Interviewer: The starting design is a 93-residue minibinder against a DUF4279 domain-containing protein from Hymenobacter.

Target: MKNEIDVRLCFWEFEDLPPEAITEMLGVEPTKVMRQGEPRGPKGLRVWPYNGWVWEASADKSVPFEDQCTTVLDLLVAHRDAVLSFCHRCTPELSCALRVYVDNGESTPSVHLNTRYHALASEFNLSFDLDLYCMPNGEAQA

Starting binder: MRKELDVLVEFKLPGRILWVRFNIRPPSSSSSSSSSEFDFDAILEDFIEISREIRRKVRREGLDEEELRTLLIEELADLIEKYGLVLDIIYLD

This is the structural model for those sequences.
């Protein structure tokens, strides 16, 4: 089992623009969109309580955190004026999920937030979230 | 061949950290014919997406432990029903 790193640019809780406006402004198709009040789950019994716009930095989850983070930051810089037009009216987030398979022969993933990250995160109101998932390697069932 | 998923997740609640272990298996009555057909990769992907949504809700709304336990049961019920799973949730203090 190989360790995985999943970095996402997220915009949460925006109210005064549709998710499609974010797509148009950033020029990328989001991986997932949540629309406030829309049914969710297989039976449709719950609703999304807020809008969300989610973009995965890499389909290849073996890419190091720093490279995936750079991809997100470069996107934001390339569309700086557009991002600044709305980023303080919602909750921008860099979300990182790590899948760590114990004793799989790999180094544990490294997460480093450099000075460029901190400067741009301050400018774009970008918070950081890290989720850790620890699992056995899955080889015990051979 | 994988027979189960075993995932350890940390939930940060107001004033504490709660560790939760999730054990996900096919039902024993179906294991003779369906365990080799069980798509654990798809199940893990769906579980992680549910977990990320739960963790965001916990952080945003400041859910306490009782609210988290209820939310886990509600959200993971969808996973259980979609795949016909047996799920054990173990709360580690």
């Amino acid at each position: 089992m190989k360790n995985e790193i999943d970095v996402r640019l997220c915009f949460w809780e925006f109210e005064d623009l549709p998710p499609e406006a974010i797509t148009e402004m950033l020029g990328v198709e989001p991986t997932k969109v949540m629309r406030q009040g829309e049914p969710r789950g297989p039976k449709g019994l719950r609703v999304w309580p807020y809008n969300g716009w989610v973009w995965e930095a890499s389909a290849d989850k073996s890419v190091p955190f720093e490279d995936q983070c750079t991809t997100v930051l470069d996107l934001l810089v390339a569309h700086r004026d557009a991002v600044l037009s709305f980023c303080h009216r919602c909750t921008p987030e860099l979300s990182c999920a790590l899948r760590v398979y114990v004793d799989n022969g790999e180094s544990t993933p490294s997460v480093h937030l450099n000075t460029r990250y901190h400067a741009l995160a301050s400018e774009f109101n970008l918070s950081f979230d890290l989720d850790l998932y620890c699992m056995p390697n899955g080889e015990a069932q051979a | 061949m994988r027979k189960e998923l075993d995932v350890l997740v940390e939930f940060k609640l107001p004033g504490r950290i709660l560790w939760v272990r999730f054990n996900i298996r096919p039902p024993s009555s179906s294991s003779s014919s369906s365990s080799s057909e069980f798509d654990f990769d798809a199940i893990l992907e769906d579980f992680i997406e549910i977990s990320r949504e739960i963790r965001r809700k916990v952080r945003r709304e400041g859910l306490d432990e009782e609210e988290l336990r209820t939310l886990l049961i509600e959200e993971l019920a969808d996973l259980i029903e979609k795949y016909g799973l047996v799920l054990d949730i173990i709360y580690l203090d």

How does it sit?

Designer: Its first strand runs alongside target residues Tyr133 to Pro136. Helix 1 lies across the target's sheet, and helix 2 reaches target Arg40, Pro42, Lys43 and Arg46. Every structure and binding verdict here comes from computation, not experiment. Each step mutates the baseline, the best binder so far.

Interviewer: What happens with R55P and D78S?

Designer: Binder Arg55, in helix 1, holds target Asp131 and the Leu130 backbone; Asp78, in helix 2, meets target Pro42 and Arg46. The pair ranks far worse, and no reliable pose emerges. Proline probably disrupts the helix, though neither mutation is tested alone.

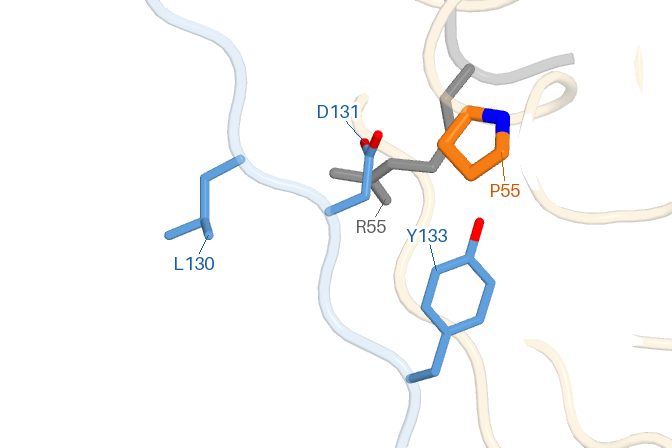
R55P near target Leu130, Asp131 and Tyr133, with the old side chain gray, the new one orange and target residues blue. Only one of the repeated predictions is pictured each time, with dashes for its possible hydrogen bonds; the description keeps to bonds found in a majority of the models.

Interviewer: And E49Q?

Designer: Glu49, in helix 1, forms a salt bridge with target Arg8 but sits near target Asp6 and Glu56. The mutation ranks worse. Glutamine hydrogen-bonds to Arg8, so the lost charge pairing seems to outweigh any relief from repulsion.

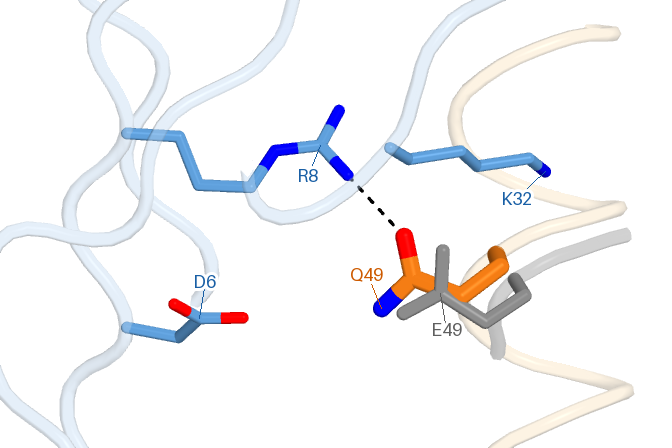
E49Q beside target Asp6, Arg8 and Lys32.

Interviewer: What about K3S?

Designer: This loop lysine only grazes target Gln141. The ranking holds about level, so the baseline stays. Serine finds no lasting partner and binder Arg2 leaves target Met1, suggesting this end contributes little.

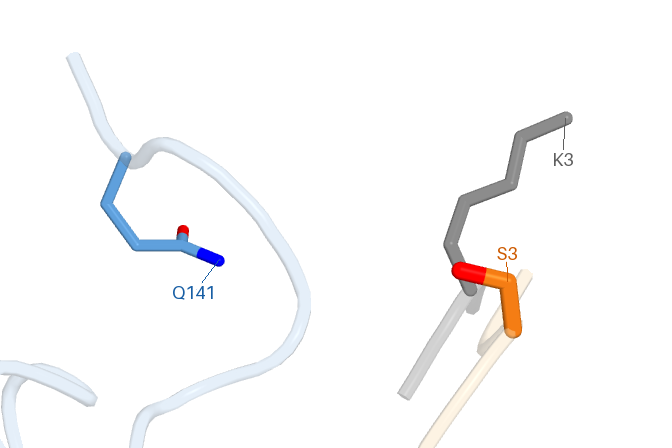
K3S near target Gln141.

Interviewer: How does R56W fare?

Designer: Arg56, in helix 1, rests on target Trp12 and hydrogen-bonds to Tyr50. Tryptophan ranks about the same and is not kept. It lies against target Trp12, Glu13 and Tyr50, perhaps making up for the hydrogen bond with packing.

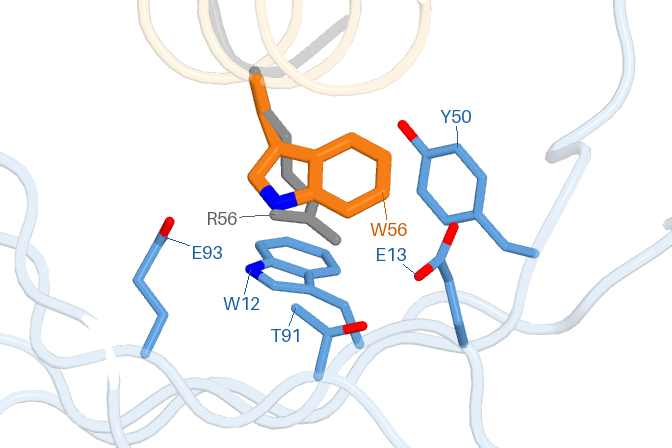
R56W among target Trp12, Glu13 and Tyr50.

Interviewer: And L44F with I48L?

Designer: Both helix 1 residues touch target Arg99; Leu44 also meets target Met135, and Ile48 target Tyr133. This step ranks worse. The replacements keep Met135 and Tyr133 but both lose Arg99, so shape seems to matter beyond being hydrophobic.

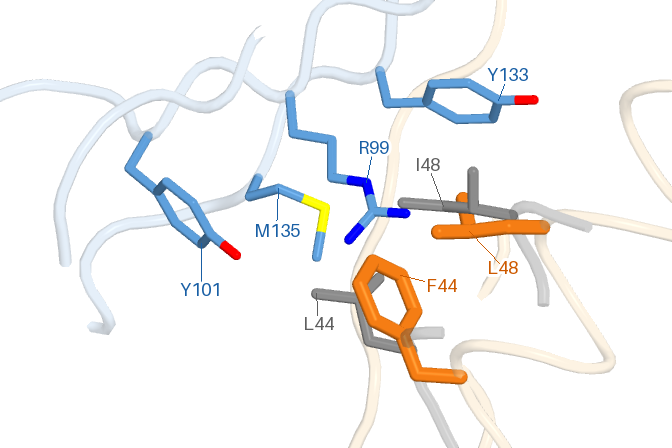
L44F and I48L beside target Arg99, Tyr133 and Met135.

Interviewer: What do E45N, S51N and E53F do together?

Designer: Along helix 1, Glu45 pairs with target Arg99 near target Glu4, Ser51 hydrogen-bonds to target Tyr133, and Glu53 pairs with target Lys32 and Arg40 while touching Trp48. The trio ranks better and becomes the baseline. Both asparagines hydrogen-bond to the old partners, and Phe53 nestles against target Arg40, Trp48 and Pro49, although some strand contacts disappear. Aromatic packing and less repulsion from Glu4 could both help.

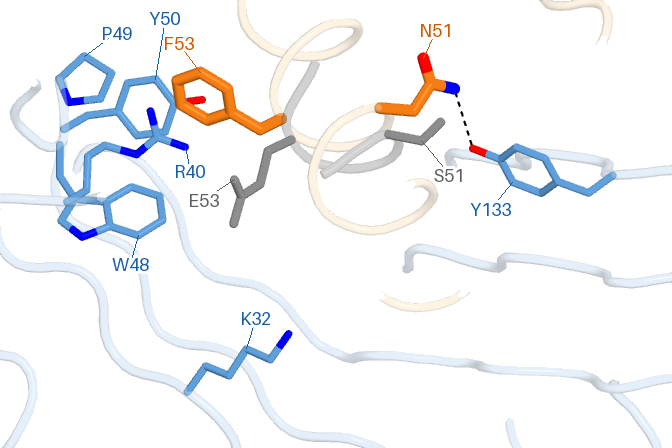
E53F and S51N with target Arg40, Trp48, Pro49 and Tyr133.

Interviewer: How about L5I, R59H and D78Q?

Designer: Leu5, in the strand, skims target Met135. Arg59, in helix 1, pairs with target Glu93 and Asp129, and binder Asp78 with target Arg46. The rank is essentially unchanged, and none is kept. Ile5 and His59 lack stable contacts, while Gln78 rests on target Pro42 and Arg46. Binder Glu81 picks up Arg46, possibly offsetting the lost salt bridges.

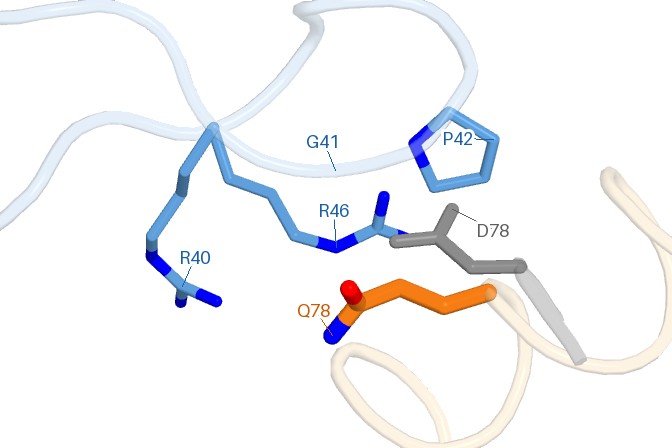
D78Q near target Pro42 and Arg46.

Interviewer: And F53E with D78E?

Designer: Binder Phe53 covers target Arg40, Trp48 and Pro49, while Asp78 still meets target Pro42 and Arg46. The result ranks worse. Glu53 regains its salt bridges but loses Pro49; Glu78 keeps the old partners and adds target Gly41. Losing the phenylalanine is the likelier cause, though it is not isolated.

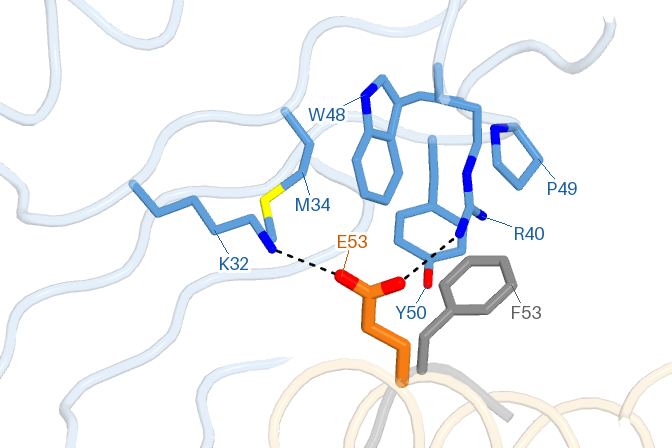
F53E among target Lys32, Arg40, Trp48 and Pro49.

Interviewer: What comes of V9T?

Designer: In this baseline, the strand's Val9 has no persistent target contact. Threonine ranks better and is carried forward. It hydrogen-bonds to the backbone of target Leu132 and touches Tyr133, and binder Leu8 regains its backbone bond to target Cys134. Threonine keeps valine's strand-friendly branching while adding a hydroxyl, which probably anchors the strand.

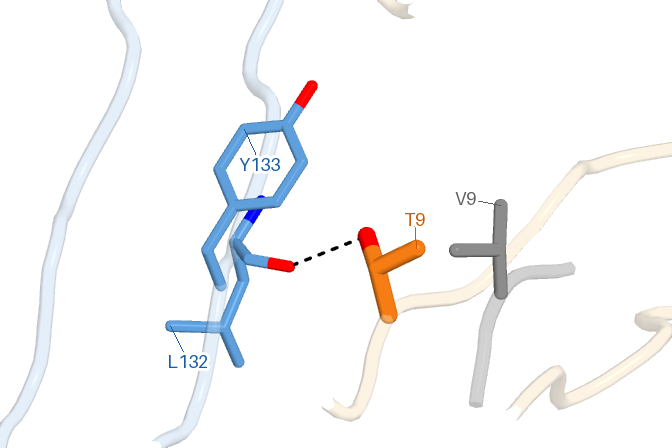
V9T beside target Leu132 and Tyr133.

Interviewer: What about D41T, L44I and E49K?

Designer: In helix 1, Asp41 has no regular partner, Leu44 touches target Arg99 and Met135, and Glu49 pairs with target Arg8. Together they rank far worse. Thr41 stays unengaged, Ile44 loses Met135, Lys49 holds nothing, and the strand's bond to target Cys134 goes. Placing a positive charge near Arg8 is a plausible contributor.

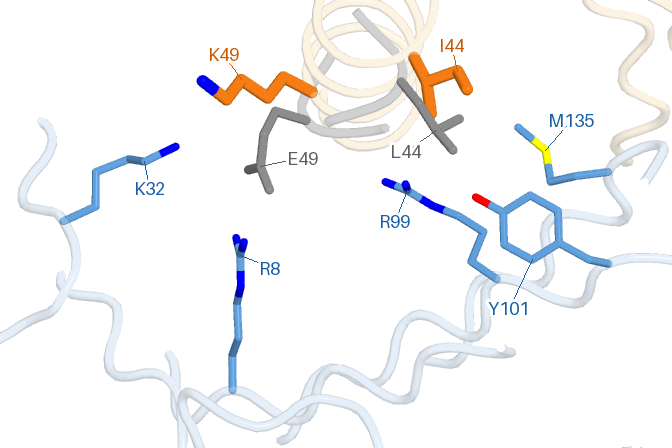
L44I and E49K with target Arg8, Lys32, Arg99 and Met135.

Interviewer: And E10P with D78M?

Designer: The strand's Glu10 only brushes target Leu132, and binder Asp78 retains target Pro42 and Arg46. This ranks better, giving a new baseline. Pro10 settles against Leu132, and Met78 lies along target Gly41, Pro42 and Arg46. Binder Glu74 and Glu81 also engage Arg46, and binder Lys82 reaches Pro42. Added packing at either site may explain the gain.

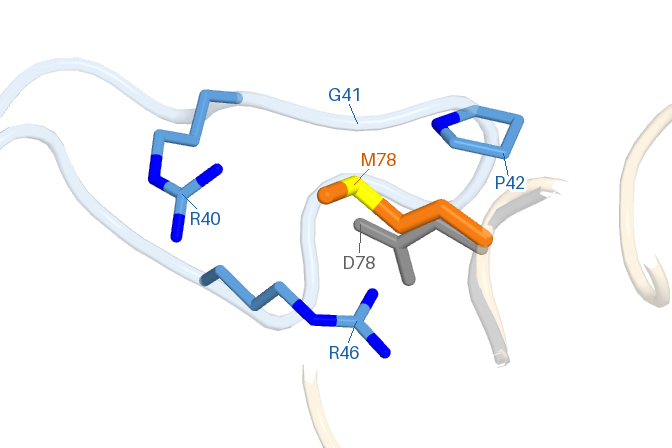
D78M beside target Gly41, Pro42 and Arg46.

Interviewer: How does L8T do?

Designer: Binder Leu8 bonds to target Cys134, backbone to backbone. The ranking hardly moves, so leucine stays. Threonine makes the same bond, which presumably depends little on the side chain.

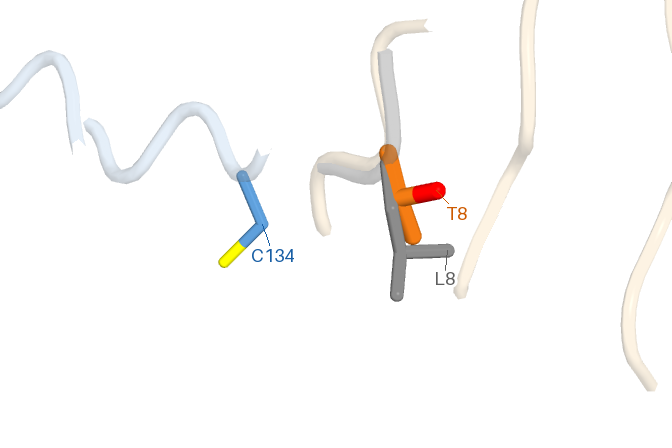
L8T beside target Cys134.

Interviewer: And D6P?

Designer: The binder's Asp6, in the strand, leans on target Pro136. Proline here ranks far worse. It merely grazes target Met135, and the strand loses its hydrogen bonds to target Cys134 and Leu132. The rigid ring probably bends the strand out of alignment at this position.

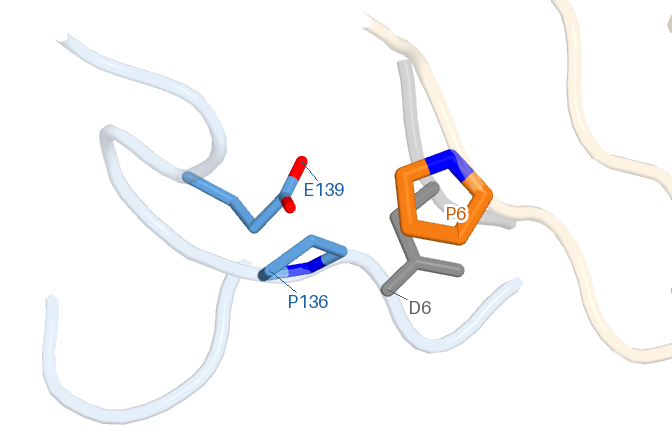
D6P near target Pro136 and Glu139.

Interviewer: What does F40R do?

Designer: The binder's Phe40, in helix 1, has no lasting target contact in this baseline. Arginine ranks much the same and is left behind. It finds no partner either, which likely explains the indifference.

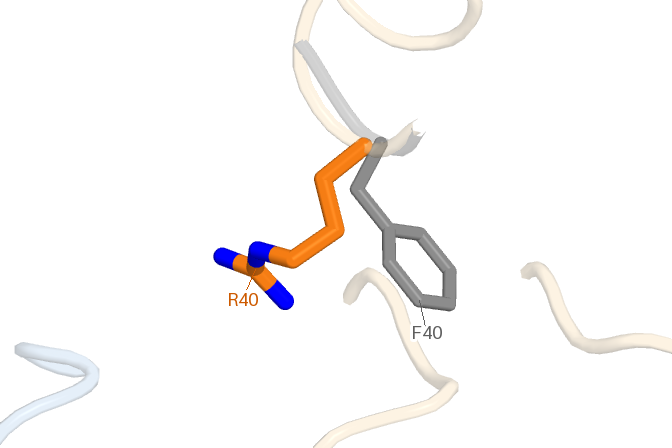
F40R, with no target residue near enough to draw.

Interviewer: What about E75S?

Designer: Glu75, in helix 2, forms a salt bridge with target Arg40. The mutant ranks far worse. Serine scarcely reaches Arg40, and although binder Met78 now touches that arginine, packing apparently cannot replace the charge pair.

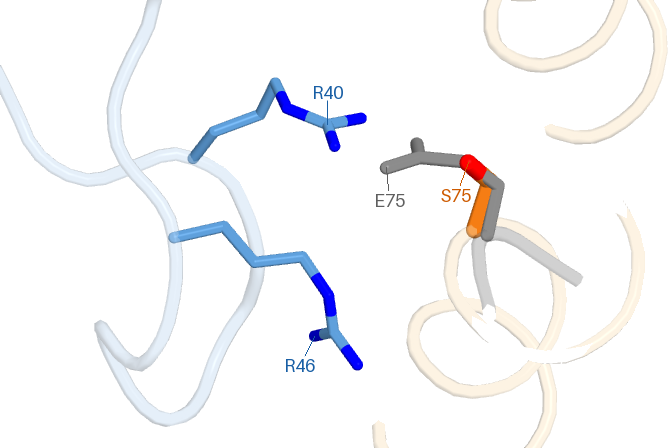
E75S near target Arg40 and Arg46.

Interviewer: And F53M with R55M?

Designer: Binder Phe53 sits on target Arg40, Trp48 and Pro49; Arg55 holds target Asp129, Asp131 and the Leu130 backbone. The step ranks about level and is not adopted. Met53 contacts target Trp12 and Trp48, and Met55 target Asp131 and Tyr133. New packing may compensate, which also suggests that the R55P step suffered from more than losing arginine.

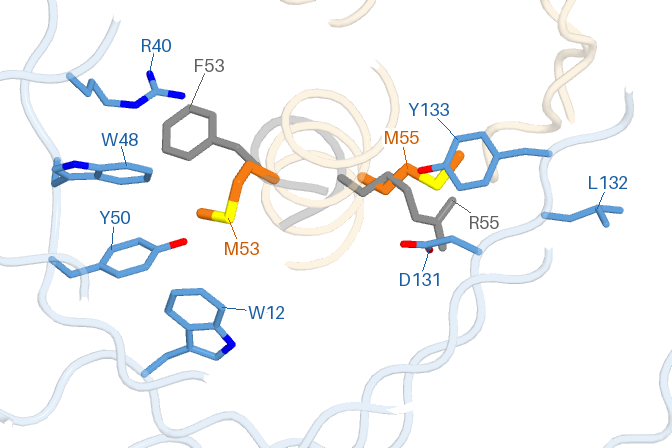
F53M and R55M with target Trp12, Trp48, Asp131 and Tyr133.

Interviewer: How do F47E and R59Q fare?

Designer: In helix 1, Phe47 lies against target Tyr133, and Arg59 pairs with target Glu93 and Asp129. They rank far worse, with no dependable placement of the binder, so contacts cannot explain it. Since an earlier step tolerates losing Arg59, suspicion falls on replacing a hydrophobic ring with a charge.

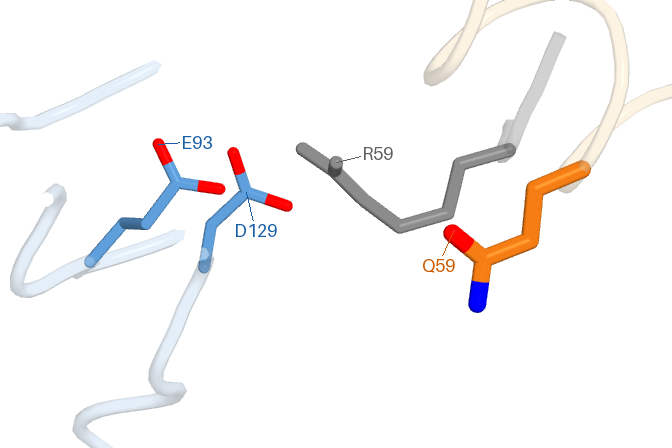
R59Q near target Glu93 and Asp129.

Interviewer: Which design comes out best overall?

Designer: The one carrying V9T, E10P, E45N, S51N, E53F and D78M. It ranks far better than the start, and its interface is predicted with confidence.

Final binder: MRKELDVLTPFKLPGRILWVRFNIRPPSSSSSSSSSEFDFDAILNDFIEINRFIRRKVRREGLDEEELRTLLIEELAMLIEKYGLVLDIIYLD

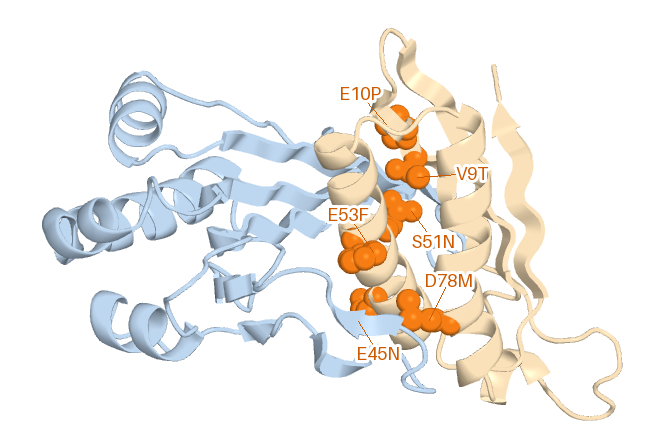
The final complex, with the target pale blue, the binder pale orange and side chains that differ from the start as orange spheres.

Interviewer: So what does this target want from a binder?

Designer: The predictions favor a strand paired with target Cys134, with threonine at binder position 9 bonding to the backbone of target Leu132. In helix 1, they favor keeping Leu44, Phe47 and Ile48 against the patch formed by target Arg99, Tyr133 and Met135. Two binder acids stand out: Glu49 for target Arg8, and Glu75 for target Arg40.

Hydrophobic side chains look suitable at binder position 53, against target Trp48, and at 78, against target Pro42, as do Pro10, Asn45 and Asn51 in the binder, though all that evidence comes from combined mutations. Binder positions 3, 8, 40 and 56 tolerate the replacements tried. The predictions argue against proline at binder position 6 and against removing either key acid. Less certainly, they disfavor proline at 55 and a charge at 47.